Student: The target is a DUF985 domain-containing protein from Deinococcus: MNFHHRPQDTQLGCLYLSVHALTGDATLLEHLPDPSAPRYYVRLAERGLMAFTLFCAEPPLPGTPAEFWTGLRARFTASNATGERHAPLLVSIPGGTPGWLHQVALAIPIHPDEDTVRVSDSNFPTPLDCNWTAFLGSEYGEAHRVEMLAPLTLDAYPPPEEPHEEEPAHPDRPAARHCRHRPG

The starting minibinder is: KKIVDILDILYYIEIEIDSLEEVAEYVEDIIEEDSDDDDDNKEKVLKRVKKRKKELKKIKKKLL

In silico complex, binder last:
Amino acid sequence: MNFHHRPQDTQLGCLYLSVHALTGDATLLEHLPDPSAPRYYVRLAERGLMAFTLFCAEPPLPGTPAEFWTGLRARFTASNATGERHAPLLVSIPGGTPGWLHQVALAIPIHPDEDTVRVSDSNFPTPLDCNWTAFLGSEYGEAHRVEMLAPLTLDAYPPPEEPHEEEPAHPDRPAARHCRHRPG
Amino acid sequence: KKIVDILDILYYIEIEIDSLEEVAEYVEDIIEEDSDDDDDNKEKVLKRVKKRKKELKKIKKKLL
């Protein structure tokens, strides 16, 4: 899986730059610097996108982050009808400032023959690669919040009749609002 | 086996519903707080989010 990776040239870019890495939608980048988290989610919805929370560490869950990741990988692998090698995710990790978060784009391996994790972190000039074991021990594996990005609707506005969609889901916790994302 | 699969689907639908409710609240709060030139666009977003939530609730009801 290839990212539309862009490093930040100023602070306050990690939210929109990580979404751009997954989508290639440069329209979001016209709204830099990143806004507050509530306004960020609304901006995504204006673009027809929703971030669905698969995991949040607040409140803390029983178990370890490694147990979450292993379970998520196994479930994505089992439901992988198209044979994709990676699943795209948005992941927030603790920033350097207490109470602040930094968001990155991830591609986790979901095929039996794949073991590489790819990371688009706007703090670096290029994407980063590591194997699964190294990922689990990394700062990225100690995620605070893990989200899946999905389309909100099939078109810009609902048609006269009701469209019915079942978006496949993944295990885990309801969304929780928490710390501010760090500037940049 | 199938019972577990159905519970997984219901769990994901709840995650989507919760996320949609959260975004709807954000849109409503922003409209009230900052009545600016984008209110029409935000009202359209709110309708779309609420419609999607209704659709997911219907699906959840059929699975129960």

Tutor: All structures and binding changes here are computed, and none is confirmed by measurement.

Student: What does phenylalanine in place of the binder's Leu7 do?

Tutor: Leu7 sits in a loop, without steady target contact. The mutant scores far below the starting design, our first baseline. No reliable pose emerges, so contacts cannot explain the loss.

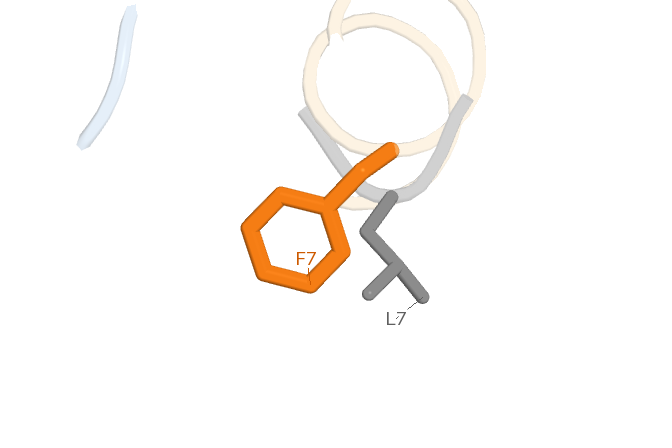
Phenylalanine (orange) in place of Leu7 (gray), overlaid on the baseline pose, with no target residue (blue in other close-ups) near enough to draw. Dashes in these pictures mark polar contacts in a single prediction; the discussion ignores those that don't recur across predictions.

Student: And glutamine in place of Glu14?

Tutor: Glu14, in helix 1, also lacks a lasting target partner. Predicted binding is reduced, and the pose is uncertain. The negative charge may matter, though no contact shows how.

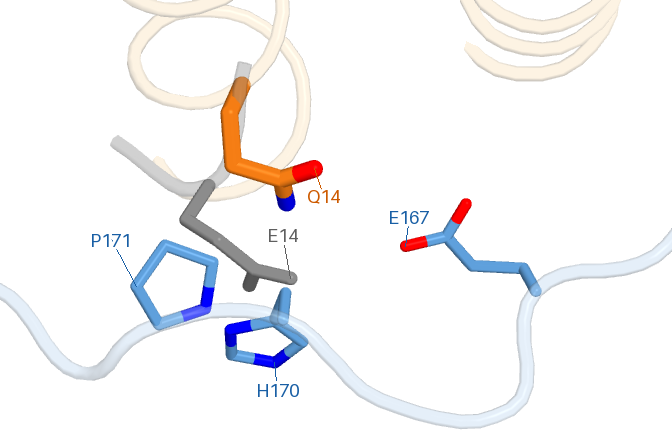
Glutamine in place of Glu14, with target Glu167, His170 and Pro171.

Student: What about tryptophan in place of Ile30?

Tutor: Ile30, in helix 1, rests against target Arg39 and Val42. Predicted affinity is much lower. There is no dependable pose, but the large indole ring may not fit where a compact, branched side chain does.

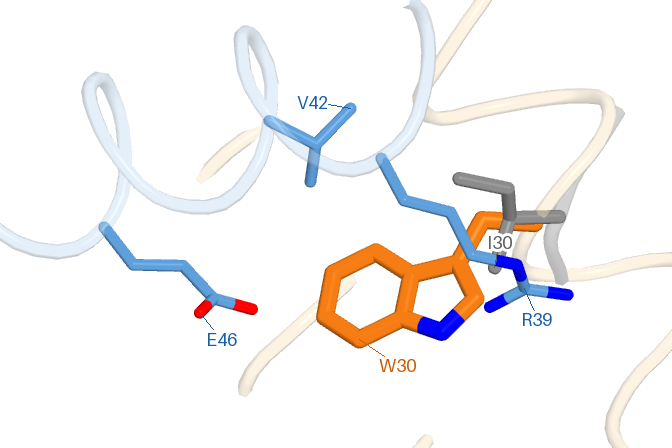
Tryptophan in place of Ile30, overlaid on the baseline pose, with target Arg39, Val42 and Glu46.

Student: Suppose we put histidine in place of Glu22 and glutamine in place of Glu33?

Tutor: Both are in helix 1. Glu22 grazes target Arg145, Ala175, Ala176 and Arg177, and Glu33 grazes target Arg39. The mutant scores below the baseline and cannot be placed with confidence. Removing two negative charges near arginines may weaken attraction, but neither substitution can be singled out.

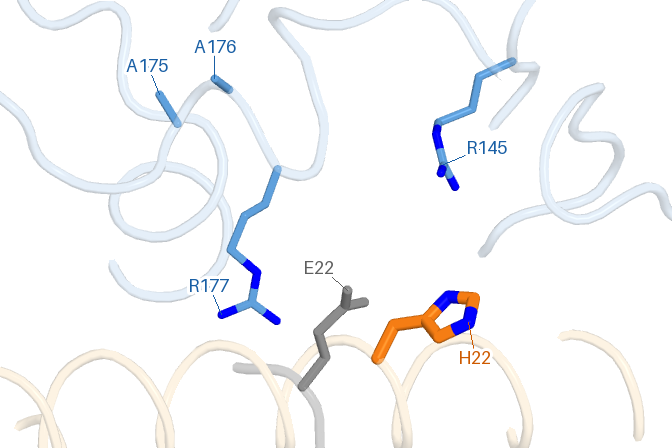
Histidine in place of Glu22, with target Arg145, Ala175, Ala176 and Arg177.

Student: How about glutamine in place of Glu16, with methionine in place of Glu22?

Tutor: Glu16, in helix 1, only brushes target Phe52, and Glu22 has those same faint contacts. Predicted binding is improved, making this the baseline. The binder shifts: Gln16 lies against target Met50 and Phe52, and Met22 against target Tyr41. Binder Tyr12 gains target Leu54, although binder Val23 loses target Met50. Uncharged side chains probably suit this nonpolar surface better than carboxylates, which are costly to bury, but the credit belongs to the pair.

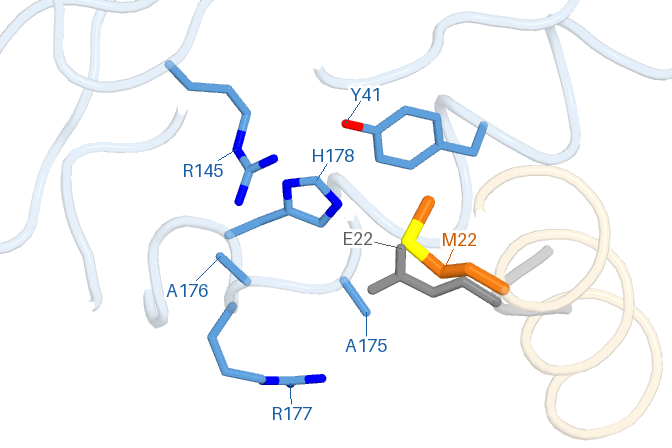
Methionine in place of Glu22, with target Tyr41, Arg145 and Arg177.

Student: What happens with leucine in place of Ser19?

Tutor: Ser19, in helix 1, sits against target Phe52. The substitution is predicted to impair binding severely. No trustworthy pose results, and the space may simply be too tight for leucine.

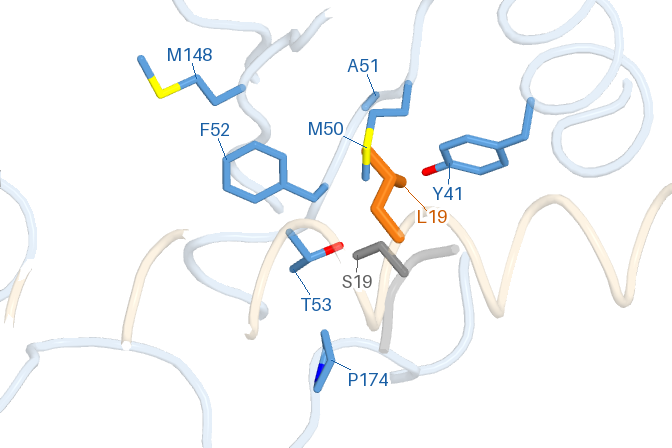
Leucine in place of Ser19, overlaid on the baseline pose, with target Met50, Phe52 and Thr53.

Student: And serine in place of Ile15, together with tryptophan in place of Arg52?

Tutor: Ile15, in helix 1, touches target Phe52 and Thr53, while binder Arg52, in helix 2, touches target Leu152. This mutant scores far below the baseline, with its placement unresolved. Lost hydrophobic contact, added bulk or both could be responsible.

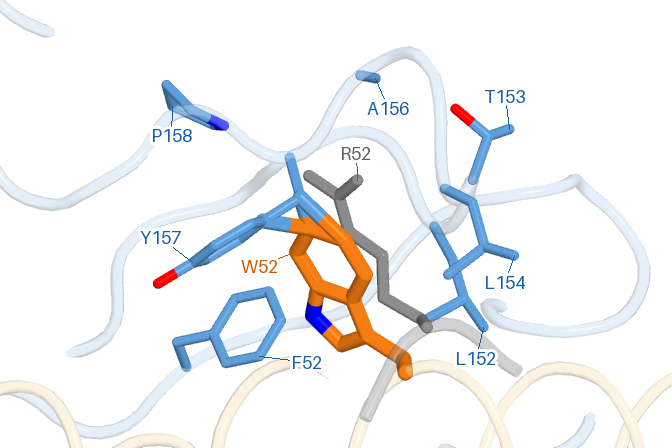
Tryptophan in place of Arg52, with target Phe52, Leu152 and Leu154.

Student: What about phenylalanine in place of Lys1?

Tutor: Lys1 begins the binder's opening loop and has no consistent target contact. Predicted affinity is higher, and the mutant becomes the baseline. In a shifted pose, Phe1 meets target Met1, Phe3, Leu22, Pro88 and Ala107. The ring plausibly gives a loose end a hydrophobic anchor.

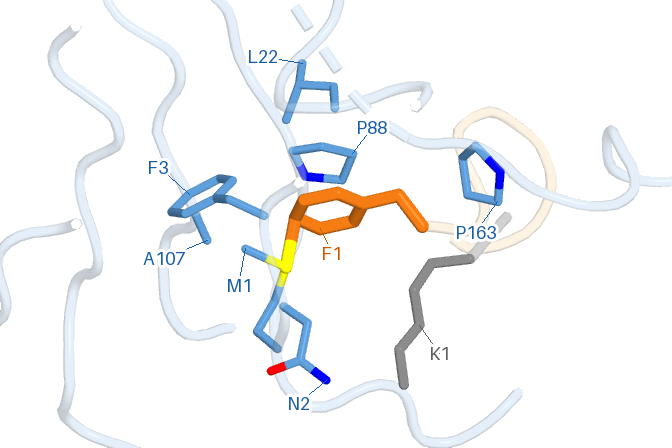
Phenylalanine in place of Lys1, with target Met1, Phe3, Leu22, Pro88 and Ala107.

Student: How does glutamate in place of Val45 fare?

Tutor: Val45, in helix 2, leans on target Ala45 and Glu46. Predicted binding is greatly reduced. Without a reliable pose, I can only infer that a carboxylate is poorly tolerated beside the target's negative Glu46.

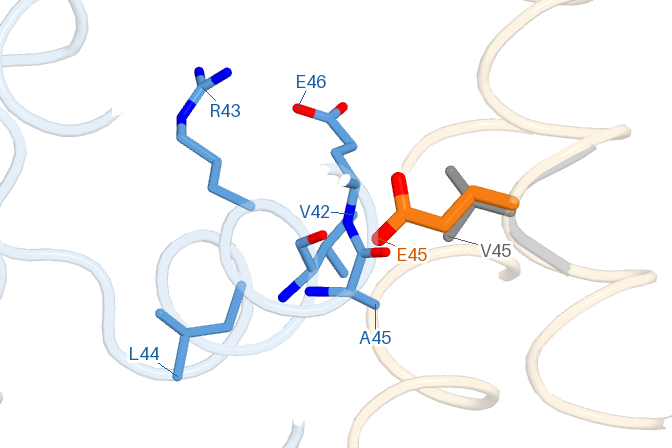
Glutamate in place of Val45, overlaid on the baseline pose, with target Val42, Ala45 and Glu46.

Student: And glutamate in place of Tyr11?

Tutor: Tyr11, in helix 1, lies along target Arg75. The mutant scores far below the baseline. Glu11 does form a salt bridge with that arginine, and binder Ile6 gains target Phe76, but binder Phe1 loses target Phe3. Perhaps the charge pair cannot repay the lost aromatic contact in this setting.

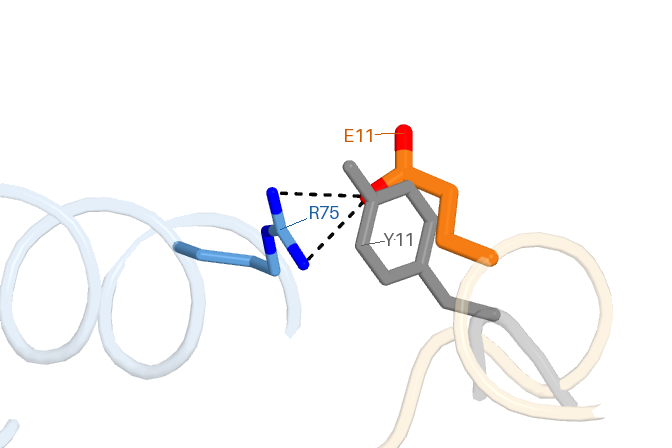
Glutamate in place of Tyr11, with target Arg75.

Student: What if we combine alanine in place of Ile6, glutamate in place of Tyr11 and tryptophan in place of Tyr12?

Tutor: Loop residue Ile6 touches target Glu84. In helix 1, Tyr11 touches target Arg75, and Tyr12 target Phe52 and Leu54. The combination is predicted to improve binding and becomes the baseline.

The pose moves. Ala6 meets target Arg75 and Phe76, Glu11 forms its salt bridge, and Trp12 settles against target Phe52 and Met148. Binder Ile3 gains target Phe76 and Met148, binder Val23 regains target Met50, and binder Phe1 leaves target Met1, Phe3 and Leu22. Since Glu11 alone scores poorly, the smaller loop residue, the larger ring or both probably compensate for it or change its surroundings.

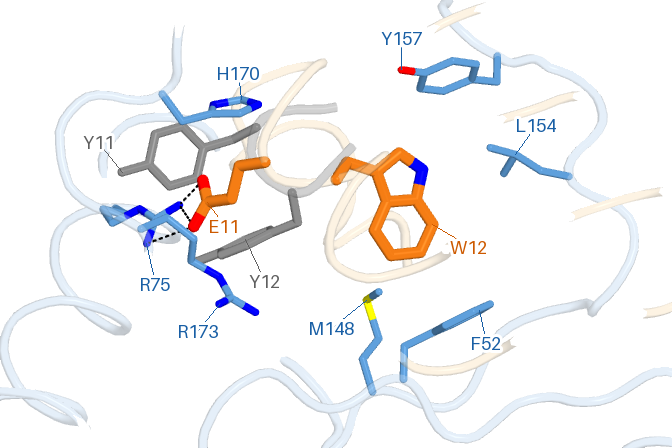
Tryptophan in place of Tyr12 and glutamate in place of Tyr11, with target Phe52, Arg75 and Met148.

Student: What does tyrosine in place of Leu20 do?

Tutor: Leu20, in helix 1, contacts target Met50. This mutant scores above the baseline and replaces it. The binder repositions, and Tyr20 reaches target Phe52 and Leu152 as well as Met50. Its broad ring seems to cover more nonpolar surface, outweighing a lost hydrogen bond from binder Arg52 to the backbone of target Leu154.

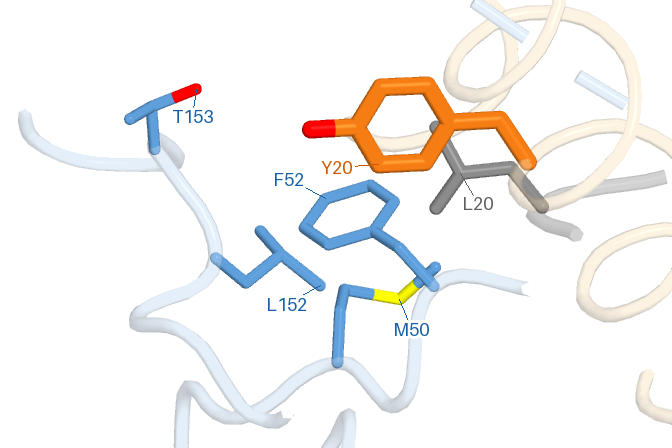
Tyrosine in place of Leu20, with target Met50, Phe52 and Leu152.

Student: How about tyrosine in place of Phe1 and asparagine in place of Trp12?

Tutor: By now Phe1 nestles among target Phe76, Ser79, Asn80, Glu84, Ala87 and Ile110, its backbone hydrogen-bonding to target Thr82 and Glu84. Trp12 covers target Phe52 and Met148. Predicted affinity is far lower. In the altered pose, Tyr1 relocates to a patch including target Phe3, Leu22 and Pro88, Asn12 has no stable partner, and binder Ile3 and Val4 lose target Met148. Removing the indole may undo a hydrophobic cluster, though the added hydroxyl could also displace the loop.

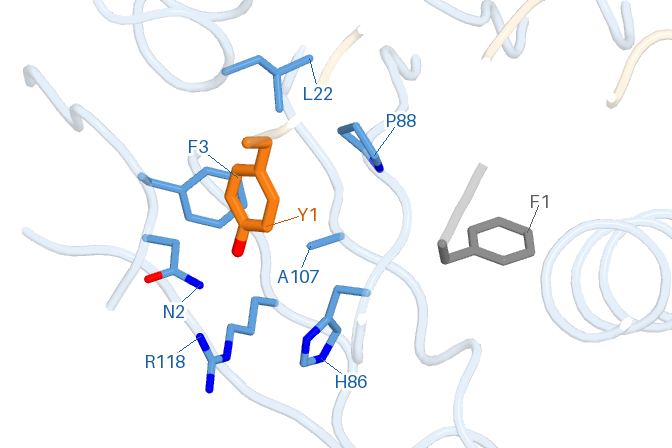
Tyrosine in place of Phe1, with the old binder overlaid on the new pose beside target Phe3, Leu22 and Pro88.

Student: And isoleucine in place of Leu7, with arginine in place of Met22?

Tutor: Leu7 now skims target Leu54 and Arg75, and Met22 rests on target Tyr41. Predicted binding is essentially unchanged, so the baseline stays. Ile7 still skims target Leu54. Arg22 keeps the Tyr41 contact, hydrogen-bonds to target Thr53 and forms a salt bridge with target Glu147. However, it approaches the target's positive Arg145, and as the pose shifts, binder Ala6 loses its backbone hydrogen bond to target Arg75. Gains and costs may cancel.

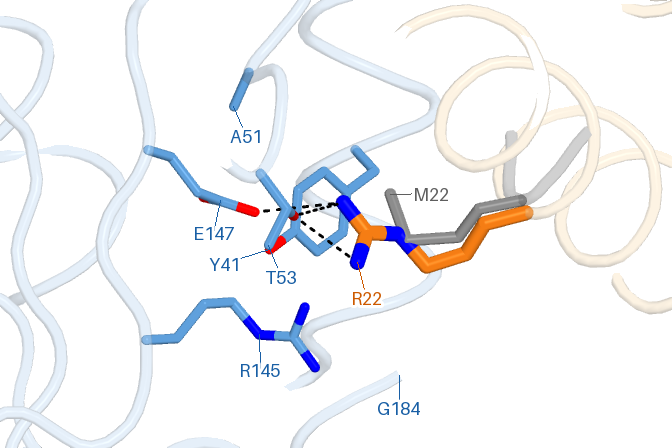
Arginine in place of Met22, with target Tyr41, Thr53, Arg145 and Glu147.

Student: What about lysine in place of Arg48?

Tutor: Arg48, in helix 2, has no persistent target contact in this baseline. The mutant scores about level with it and is not kept. Lys48 reaches target Leu152, and binder Ile9 reaches target Tyr157, but these contacts apparently add little, and the charge is conserved.

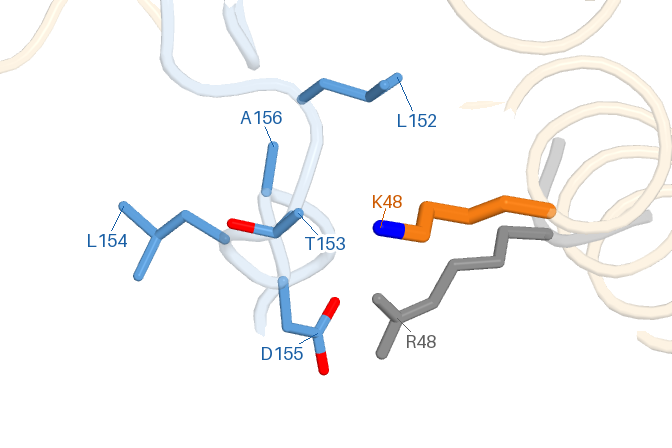
Lysine in place of Arg48, with target Leu152, Thr153 and Asp155.

Student: Which design comes out best overall?

Tutor: The one carrying Phe1, Ala6, Glu11, Trp12, Gln16, Tyr20 and Met22. It scores far above the start and has a confidently predicted interface: FKIVDALDILEWIEIQIDSYEMVAEYVEDIIEEDSDDDDDNKEKVLKRVKKRKKELKKIKKKLL

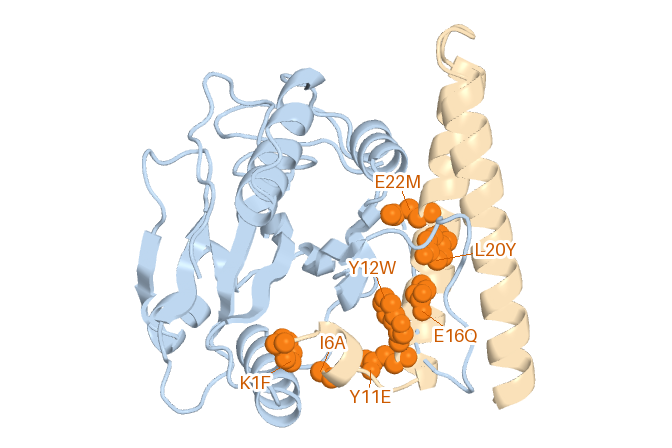
The final complex, with the target pale blue, the binder pale orange and the substituted side chains as orange spheres.

Student: So what does this target want from a binder?

Tutor: The predictions favor nonpolar coverage of target Met50, Phe52, Met148 and Leu152, using aromatic rings at binder positions 12 and 20. They also favor phenylalanine anchoring position 1, and Gln16 with Met22 over two glutamates. Ala6 and Glu11 engage target Arg75, but are supported only in combination with Trp12.

Among the binder's original residues, they favor keeping Ser19 small, and Ile30 and Val45 compact and hydrophobic. Binder Ile15, Val23, Tyr26 and Val27 extend the modelled nonpolar face, and Lys42 pairs with target Glu46, though none is tested alone.

They disfavor extra bulk at binder positions 7, 19 and 30, negative charge beside target Glu46, and neutralizing binder Glu14. A new salt bridge alone is no assurance of higher predicted affinity.